# Redesigning an antibody Fv against an ArnR1-like winged helix-turn-helix protein

Our target is an ArnR1-like winged helix-turn-helix domain-containing protein from the TACK group.

Target sequence: MSAVVDETHAVARKILARLSVEPLHVRDVWKLAVQDSCGVRKAVTVFYWLRDQGFIRKTCQDYCAPYELTEKGRHFYIALN

Starting Fv, with heavy (HC) and light (LC) chains each numbered sequentially: VH: QVQLQESGPGLVAPSQSLSITCTVSGFKLTSHGINWVRQPPGKGLEWLGMILELGTTYYNSALKSRLSISKDNSKSQVFLKMNSLHTDDTARYYCARNWAEVMDYWGQGTTLTVSS VL: DIVLTQSPASLSASVGETVTITCRASGNIERSIAWYQQKQGKSPQLLVYYAKQLEDGVPSRFSGSGSGTQYSLKINSLQPDDFGSYYCQHGDSSAMTFGGGTKLEIK

Structure prediction before any mutation:
Amino acid sequence: MSAVVDETHAVARKILARLSVEPLHVRDVWKLAVQDSCGVRKAVTVFYWLRDQGFIRKTCQDYCAPYELTEKGRHFYIALN
Amino acid sequence: QVQLQESGPGLVAPSQSLSITCTVSGFKLTSHGINWVRQPPGKGLEWLGMILELGTTYYNSALKSRLSISKDNSKSQVFLKMNSLHTDDTARYYCARNWAEVMDYWGQGTTLTVSS
Amino acid sequence: DIVLTQSPASLSASVGETVTITCRASGNIERSIAWYQQKQGKSPQLLVYYAKQLEDGVPSRFSGSGSGTQYSLKINSLQPDDFGSYYCQHGDSSAMTFGGGTKLEIK
């Protein structure tokens, strides 16, 4: 239980840290996962989980539009640190 | 378990319209988009279009004038409509879940035959 | 619009051989490419995404490579279960595109 939550939160923290600097495309999450030696499917799964929780949102309706932090997402990121 | 299931009329006359339904389970249509892909007998895969989680649609430009994709999120159903059918539209029709710009789960497909 | 040119269109090989299938994009796709396997009478299945990432459960004898406009799928030590059709696919802001396919047949 806590090990699984810790792992998900660790991946979420890395994604949110990058989103604190600039919006991200799904392709950027692939690059991040490769650079940090974590599973790409897991990283994208956590990315979609963050979206579904309302922590991130697309900047516009385009298929490949980048995602940005929401206010709720900023608070969650602070709580993770 | 993620599952997709296509259902359609099987046989349709030329010039008529086609309606195929993709019913999904194991995920919400508000969380993932759905692609439509067809395959004529003995031929390759042809992307037809997609509907994204918020309802935006995109279509294969060669077929756009004849295609319409819609969905009912509460019923977990996606609909493909194609007008002005030709015998060249004879194919197996698939729906597939959109995941990070790829299609990670596919239905088993349904065959449409357009014949007089 | 990106066009994918897949080659060869068909290929005959024996069990135990190594084969390579190629996919050329009409412009730089930045590794945004996937490979699908379709066995006779079955639906396509995702094998590789982001050029090199194996989908869960795909044997390690499959490997993807490439960058820019040129990409490859390599199958080492072919098994009987590997025969069928292979497709490359790219997605961008408004469209998905498949390569023409490669039919891999037993020699």
């Amino acid at each position: 239980m806590s090990a699984v939550v810790d792992e998900t939160h660790a991946v979420a923290r890395k994604i949110l840290a990058r989103l604190s600097v600039e919006p991200l495309h799904v392709r950027d999450v692939w690059k991040l996962a490769v650079q940090d030696s974590c599973g790409v499917r897991k990283a994208v799964t956590v990315f979609y989980w963050l979206r579904d929780q309302g922590f991130i949102r697309k900047t516009c309706q385009d298929y490949c539009a980048p995602y940005e932090l929401t206010e709720k997402g900023r608070h969650f990121y602070i709580a993770l640190n | 378990q993620v599952q997709l299931q296509e259902s359609g009329p099987g046989l349709v006359a030329p010039s008529q319209s086609l309606s195929i339904t993709c019913t999904v389970s194991g995920f919400k249509l508000t969380s993932h988009g759905i692609n439509w892909v067809r395959q004529p007998p003995g031929k390759g895969l042809e992307w037809l279009g997609m509907i994204l989680e918020l309802g935006t649609t995109y279509y294969n430009s060669a077929l756009k004038s004849r295609l319409s994709i819609s969905k009912d999120n509460s019923k977990s159903q996606v609909f493909l409509k194609m007008n002005s059918l030709h015998t060249d539209d004879t194919a197996r029709y698939y729906c597939a879940r959109n995941w990070a710009e790829v299609m990670d789960y596919w239905g088993q497909g349904t065959t449409l035959t357009v014949s007089s | 619009d990106i066009v994918l040119t897949q080659s060869p269109a068909s290929l005959s090989a024996s069990v135990g051989e190594t084969v390579t299938i190629t996919c050329r994009a009409s412009g730089n796709i930045e590794r945004s490419i996937a490979w699908y396997q379709q066995k006779q009478g079955k639906s396509p299945q995702l094998l590789v995404y982001y050029a090199k990432q194996l989908e869960d459960g795909v044997p390690s004898r499959f490997s993807g490579s490439g960058s820019g406009t040129q990409y490859s799928l390599k199958i080492n030590s072919l098994q009987p279960d590997d025969f069928g059709s292979y497709y490359c696919q790219h997605g961008d802001s408004s469209a998905m595109t498949f390569g023409g396919g490669t039919k891999l047949e037993i020699k």

Every structure and outcome we discuss reflects a computer model's view of the interface, rather than a laboratory measurement.

## HC N98V, HC W99M and LC S93F

Our first design gets this verdict: predicted binding is severely impaired. In the starting template, HC N98 hydrogen-bonds to target Y63, HC W99 lies against target R41, V44 and Y48, and LC S93 meets target C64. Valine cannot make that side-chain bond, and methionine lacks tryptophan's broad face, but with no reliable placement of the Fv, we cannot assign blame.

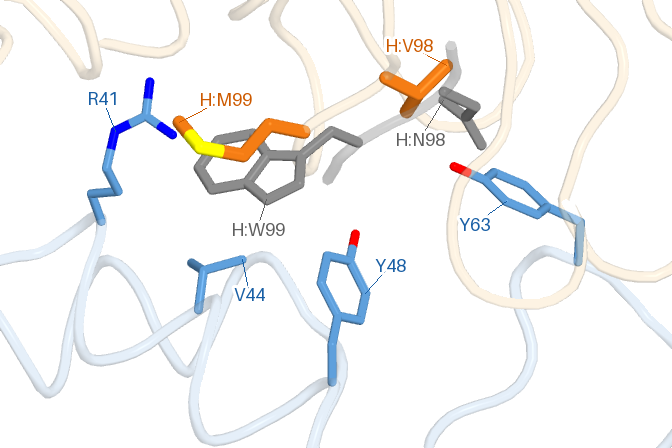
HC W99M and N98V are shown with target R41, V44, Y48 and Y63, old side chains in gray, new in orange and target residues in blue. The close-ups each come from a single predicted structure, whose polar contacts are dashed; only those that persist from model to model count as bonds in the text.

## HC S31T and LC D92H

This pair leaves the predicted hold on the target tighter. In CDR-L3, LC D92 only grazes the target, whereas histidine rests against target R27 and hydrogen-bonds to it. LC E30 also gains a salt bridge to that arginine. HC T31 keeps the backbone bond to target R51 but loses serine's bond to D52. The gains around R27 may outweigh that loss, and this design becomes our template.

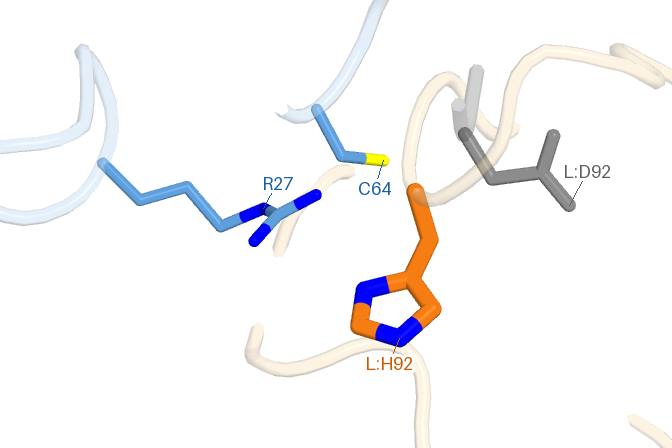
LC D92H is shown with target R27 and C64.

## HC T31K, HC T56I and LC E55M

With these three, the modelled complex seems far more loosely bound, and its arrangement is uncertain. Isoleucine removes the hydroxyl of HC T56, a hydrogen-bond partner of target Q61. Methionine cannot replace the salt bridge from LC E55 to target R41, and lysine brings positive charge near target R51. Any of these could contribute.

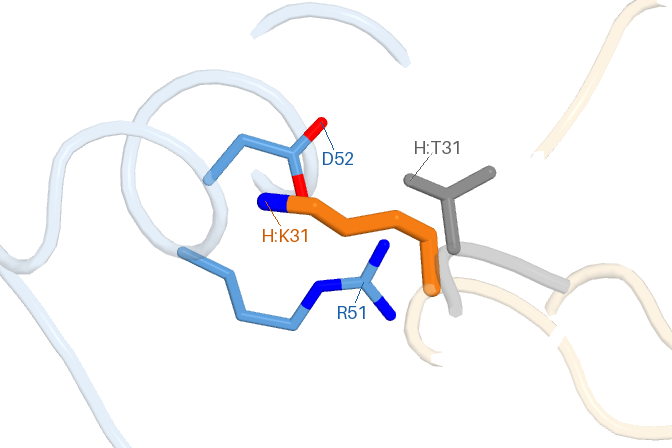
HC T31K is shown with target R51 and D52.

## HC E101Q, LC Q53M and LC S93Y

The verdict here is a greatly impaired binder, by prediction. In the template, HC E101 of CDR-H3 lies along target V26, R27 and W30 and forms a salt bridge with R27. Glutamine keeps the shape but drops the charge. LC Q53 touches target V40, while tyrosine at LC 93 adds bulk near target Y63 and C64. We get no dependable structure to separate these effects.

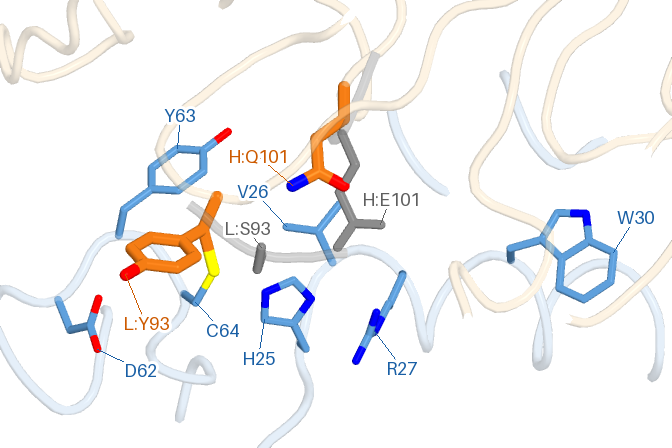
HC E101Q and LC S93Y are shown with target V26, R27, W30, Y63 and C64.

## LC E30L, LC Y49L and LC D56P

These substitutions leave the predicted hold much looser, with no settled binding geometry. Leucine at LC 30 gives up the salt bridge to target R27, and framework position LC 49 loses the ring that covers target V40. Proline replaces an aspartate at the edge of target R41. Removing two acids from around these arginines is one plausible cost.

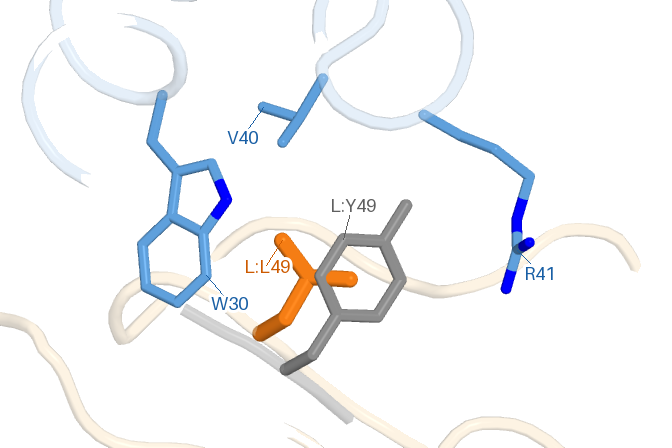
LC Y49L is shown with target W30, V40 and R41.

## HC E101D and LC S93T

With this pair, the complex seems more loosely bound in the prediction. HC D101 keeps the salt bridge to target R27 and gains a bond to Y63, but the shorter side chain no longer lies along V26 and W30. LC T93 stays peripheral, like serine. My inference is that reach matters at HC 101 as well as charge, although HC T56 also loses its bonds to target Q61.

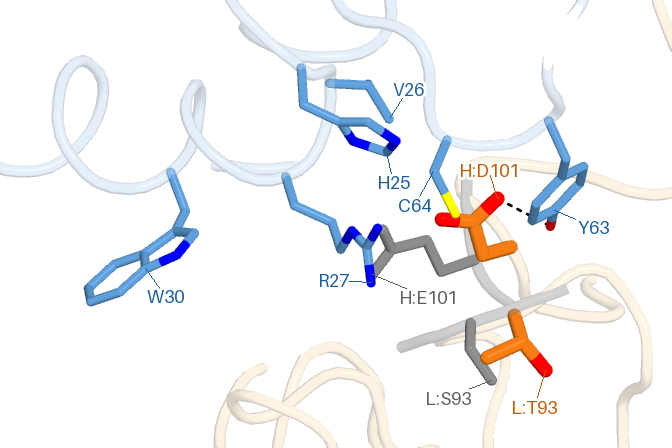
HC E101D and LC S93T are shown with target V26, R27, W30, Y63 and C64.

## HC W99F, LC E30D and LC Q53N

This design is predicted to be a roughly equivalent binder. HC F99 covers target R41 and V44, as tryptophan does, and adds Y48, so a smaller aromatic ring seems adequate. LC D30 switches its salt bridge from target R27 to K31, and LC N53 still meets target V40. With no net gain, we keep the template.

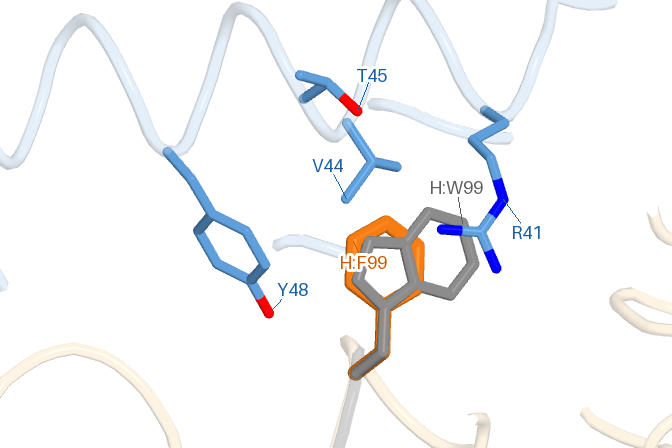
HC W99F is shown with target R41, V44, T45 and Y48.

## HC D104E and LC S93N

These two leave the computed hold far looser. In the template, HC D104 forms a salt bridge with target R41, and LC S93 just brushes target Y63 and C64. Glutamate keeps the charge but extends it, which might upset the pairing. The model cannot place this Fv reliably, however, so asparagine could equally be responsible.

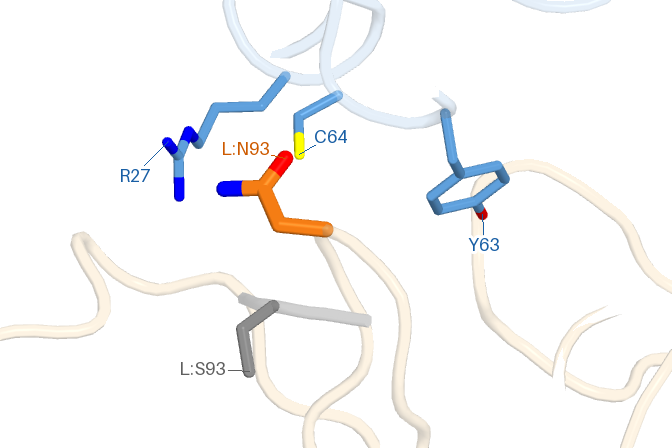
LC S93N is shown with target R27, Y63 and C64.

## HC L52W, LC Y49P and LC S94G

Here the predicted complex seems about as tightly bound as the template. In CDR-H2, tryptophan extends leucine's contact with target Y63 across K58, Q61 and D62. Meanwhile, LC P49 largely gives up target V40, and LC G94 largely gives up Y63. Gains and losses may cancel, and the template stays. Notice that tyrosine at LC 49 appears dispensable, at least in this combination.

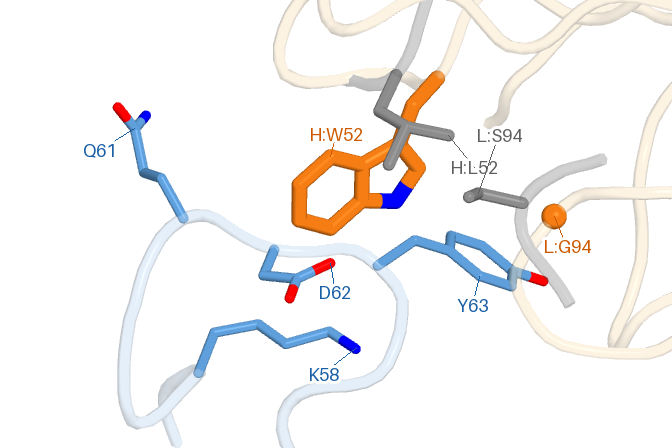
HC L52W and LC S94G are shown with target K58, Q61, D62 and Y63.

## HC T31N and LC Y50K

The verdict for this pair is impaired predicted binding. HC N31 keeps the backbone bond to target R51 and adds a hydrogen bond to D52. LC Y50 lies against target W30 and V34, but lysine retains only W30, and LC E30 loses its salt bridge to target R27. I suspect the cost comes from trading a ring for a positive charge near target R27 and K31.

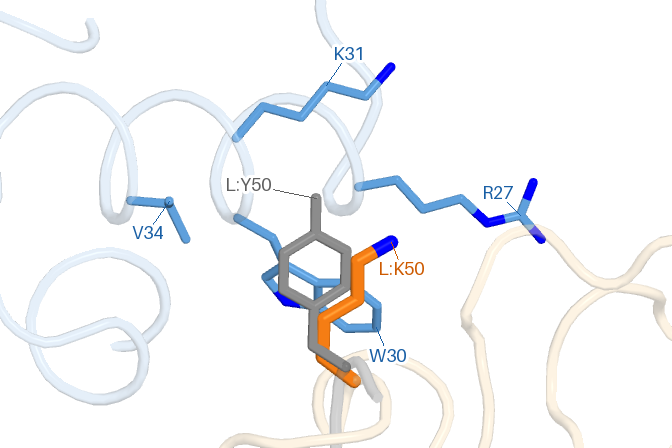
LC Y50K is shown with target R27, W30, K31 and V34.

## HC Y58F and LC S94T

These substitutions leave the predicted hold much looser, and the model finds no convincing complex. Both template residues touch target Y63, and HC Y58 also hydrogen-bonds to its backbone. Phenylalanine removes a hydroxyl, while threonine adds a methyl group. Such small changes suggest a sensitive site, though we cannot say which one matters.

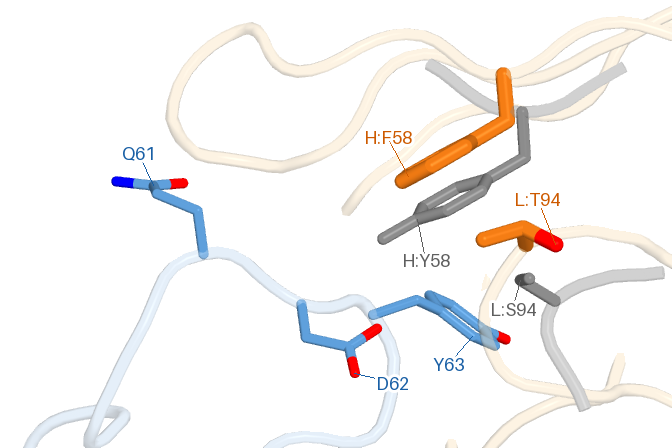
HC Y58F and LC S94T are shown with target Q61, D62 and Y63.

## HC E53D and LC Y49E

With these two, the modelled complex seems far more loosely bound, without a trustworthy arrangement. HC E53 forms a salt bridge with target R51 that the shorter aspartate may struggle to make. At LC 49, glutamate puts a charge beside hydrophobic target V40. Since the proline design holds up, losing the tyrosine ring seems an insufficient explanation.

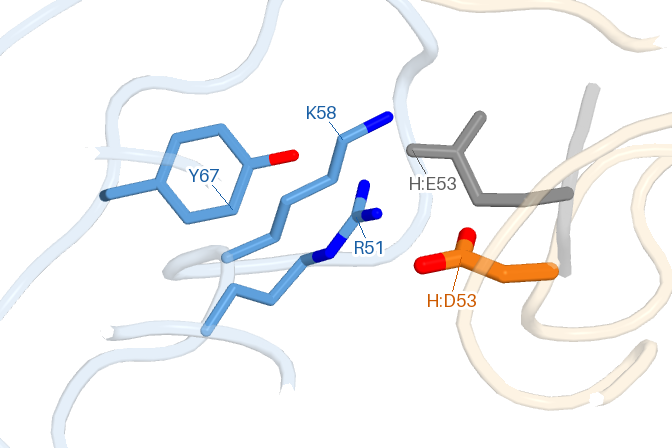
HC E53D is shown with target R51, K58 and Y67.

## HC N98D and LC M96Q

This pair's verdict is an improved binder, as predicted by the model. In the template, HC N98 has no consistent target contact, but aspartate sits against target Y63 and hydrogen-bonds to it. A carboxylate is a good acceptor for a tyrosine hydroxyl. LC Q96 gives up most of methionine's contact with that ring, while HC E101 moves onto it, and HC H32 and W99 regain target Y48. Both substitutions enter the template, and neither can claim sole credit.

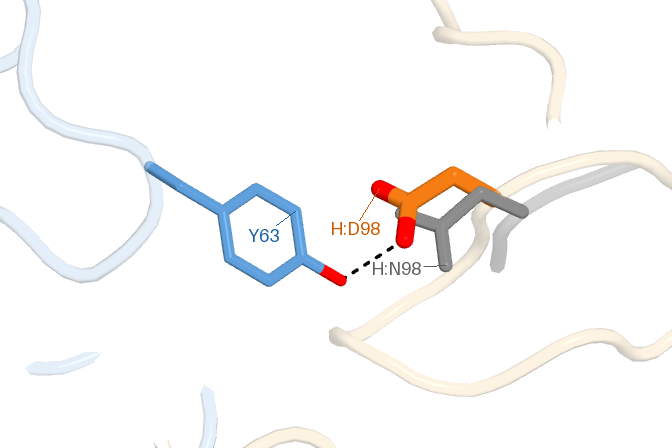
HC N98D is shown with target Y63.

## HC H32F, HC E101F and LC Q96Y

These three leave the predicted hold looser. HC F32 meets target Y48 just as histidine does. HC F101 touches target V26, W30 and Y63 but forfeits the salt bridge to R27. LC Y96 gains a hydrogen bond to target Y63, while HC D98 loses its own. The extra aromatic surface apparently does not repay the lost interactions of these acids.

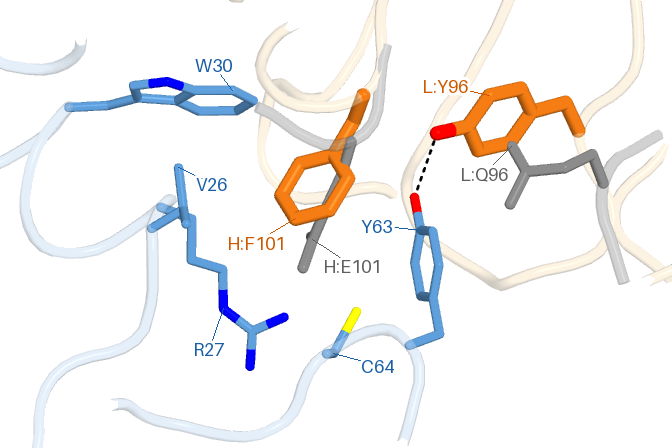
HC E101F and LC Q96Y are shown with target V26, R27, W30, Y63 and C64.

## HC T31K and HC A100E

With this pair, the computed complex seems far more loosely bound, and its geometry is unresolved. Both template residues bond through the backbone, HC T31 to target R51 and HC A100 to target Y48. Glutamate may be too large and polar for the space near target W30 and V44. But lysine at HC 31 also appears in an earlier sharp decline, so it remains a suspect.

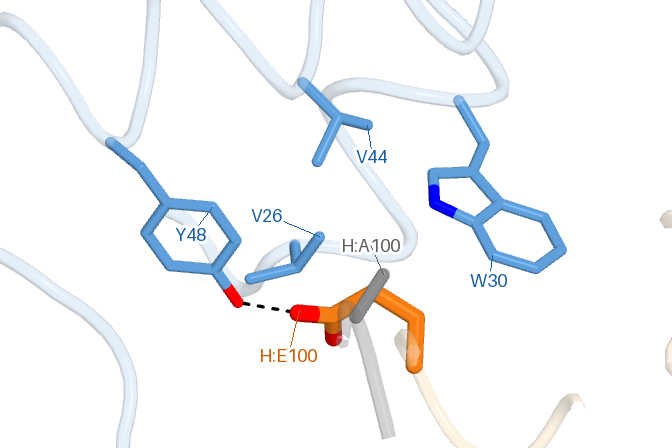
HC A100E is shown with target V26, W30, V44 and Y48.

## HC T31D and LC A95V

For this design, the predicted verdict is an impaired binder. HC D31 preserves the backbone bond to target R51 but places a negative charge close to target D52. Neither alanine nor valine at LC 95 makes a consistent target contact. Repulsion is therefore the simplest reading, although valine could act indirectly.

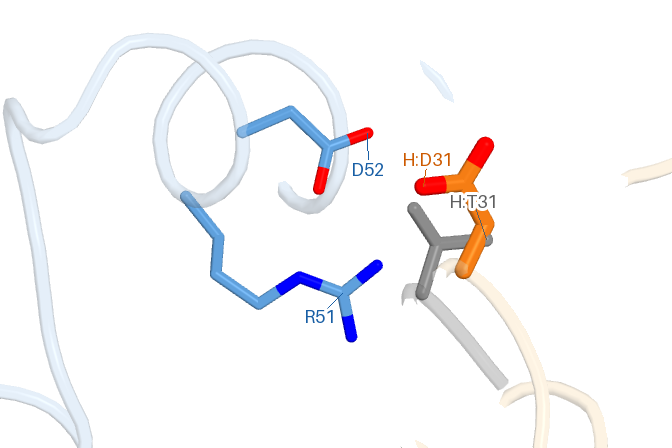
HC T31D is shown with target R51 and D52.

## HC H32Y, HC L54K and LC Q53L

These substitutions leave the predicted hold tighter, and we carry all three forward. In CDR-H1, HC Y32 keeps histidine's contact with target Y48, while neighboring HC T31 now touches Y48 and bonds to target D52. HC K54 loses leucine's faint contact with target Q61, and LC L53 keeps target W30 but releases V40. The substituted residues gain no new partners, so the benefit may come from better seating of their neighbors.

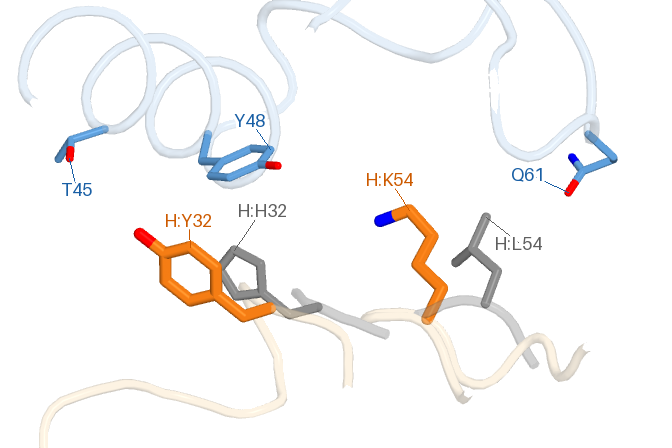
HC H32Y and L54K are shown with target T45, Y48 and Q61.

## What this target wants from a binder

That last design is our best, with a confidently modelled interface and far better predicted binding than the start. It carries HC S31T, H32Y, L54K and N98D, with LC Q53L, D92H and M96Q.

Final sequence: VH: QVQLQESGPGLVAPSQSLSITCTVSGFKLTTYGINWVRQPPGKGLEWLGMILEKGTTYYNSALKSRLSISKDNSKSQVFLKMNSLHTDDTARYYCARDWAEVMDYWGQGTTLTVSS VL: DIVLTQSPASLSASVGETVTITCRASGNIERSIAWYQQKQGKSPQLLVYYAKLLEDGVPSRFSGSGSGTQYSLKINSLQPDDFGSYYCQHGHSSAQTFGGGTKLEIK

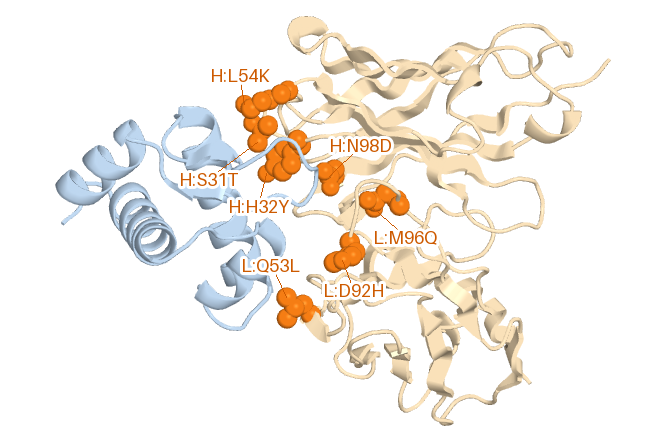
The whole final complex is shown with the target pale blue, the binder pale orange and side chains that differ from the start as orange spheres.

The predictions favor acids facing the target's arginines: HC E101 and LC E30 at R27, HC D104 and LC E55 at R41, and HC E53 at R51. Length seems to count too, since designs that resize any of these HC acids fall back.

Around target Y63, they favor aspartate at HC 98, tyrosine at HC 58 and hydrophobic side chains at HC 50 and 52. They also favor aromatic rings at HC 32 against target Y48, HC 99 against V44 and R41, and LC 50 against W30, with a small residue at HC 100 and a neutral, polar threonine at HC 31.

The predictions lean against charge of either sign at HC 31, removing the acid at HC 101, and enlarging LC S93. Because every design combines substitutions, these preferences remain inferences about individual positions.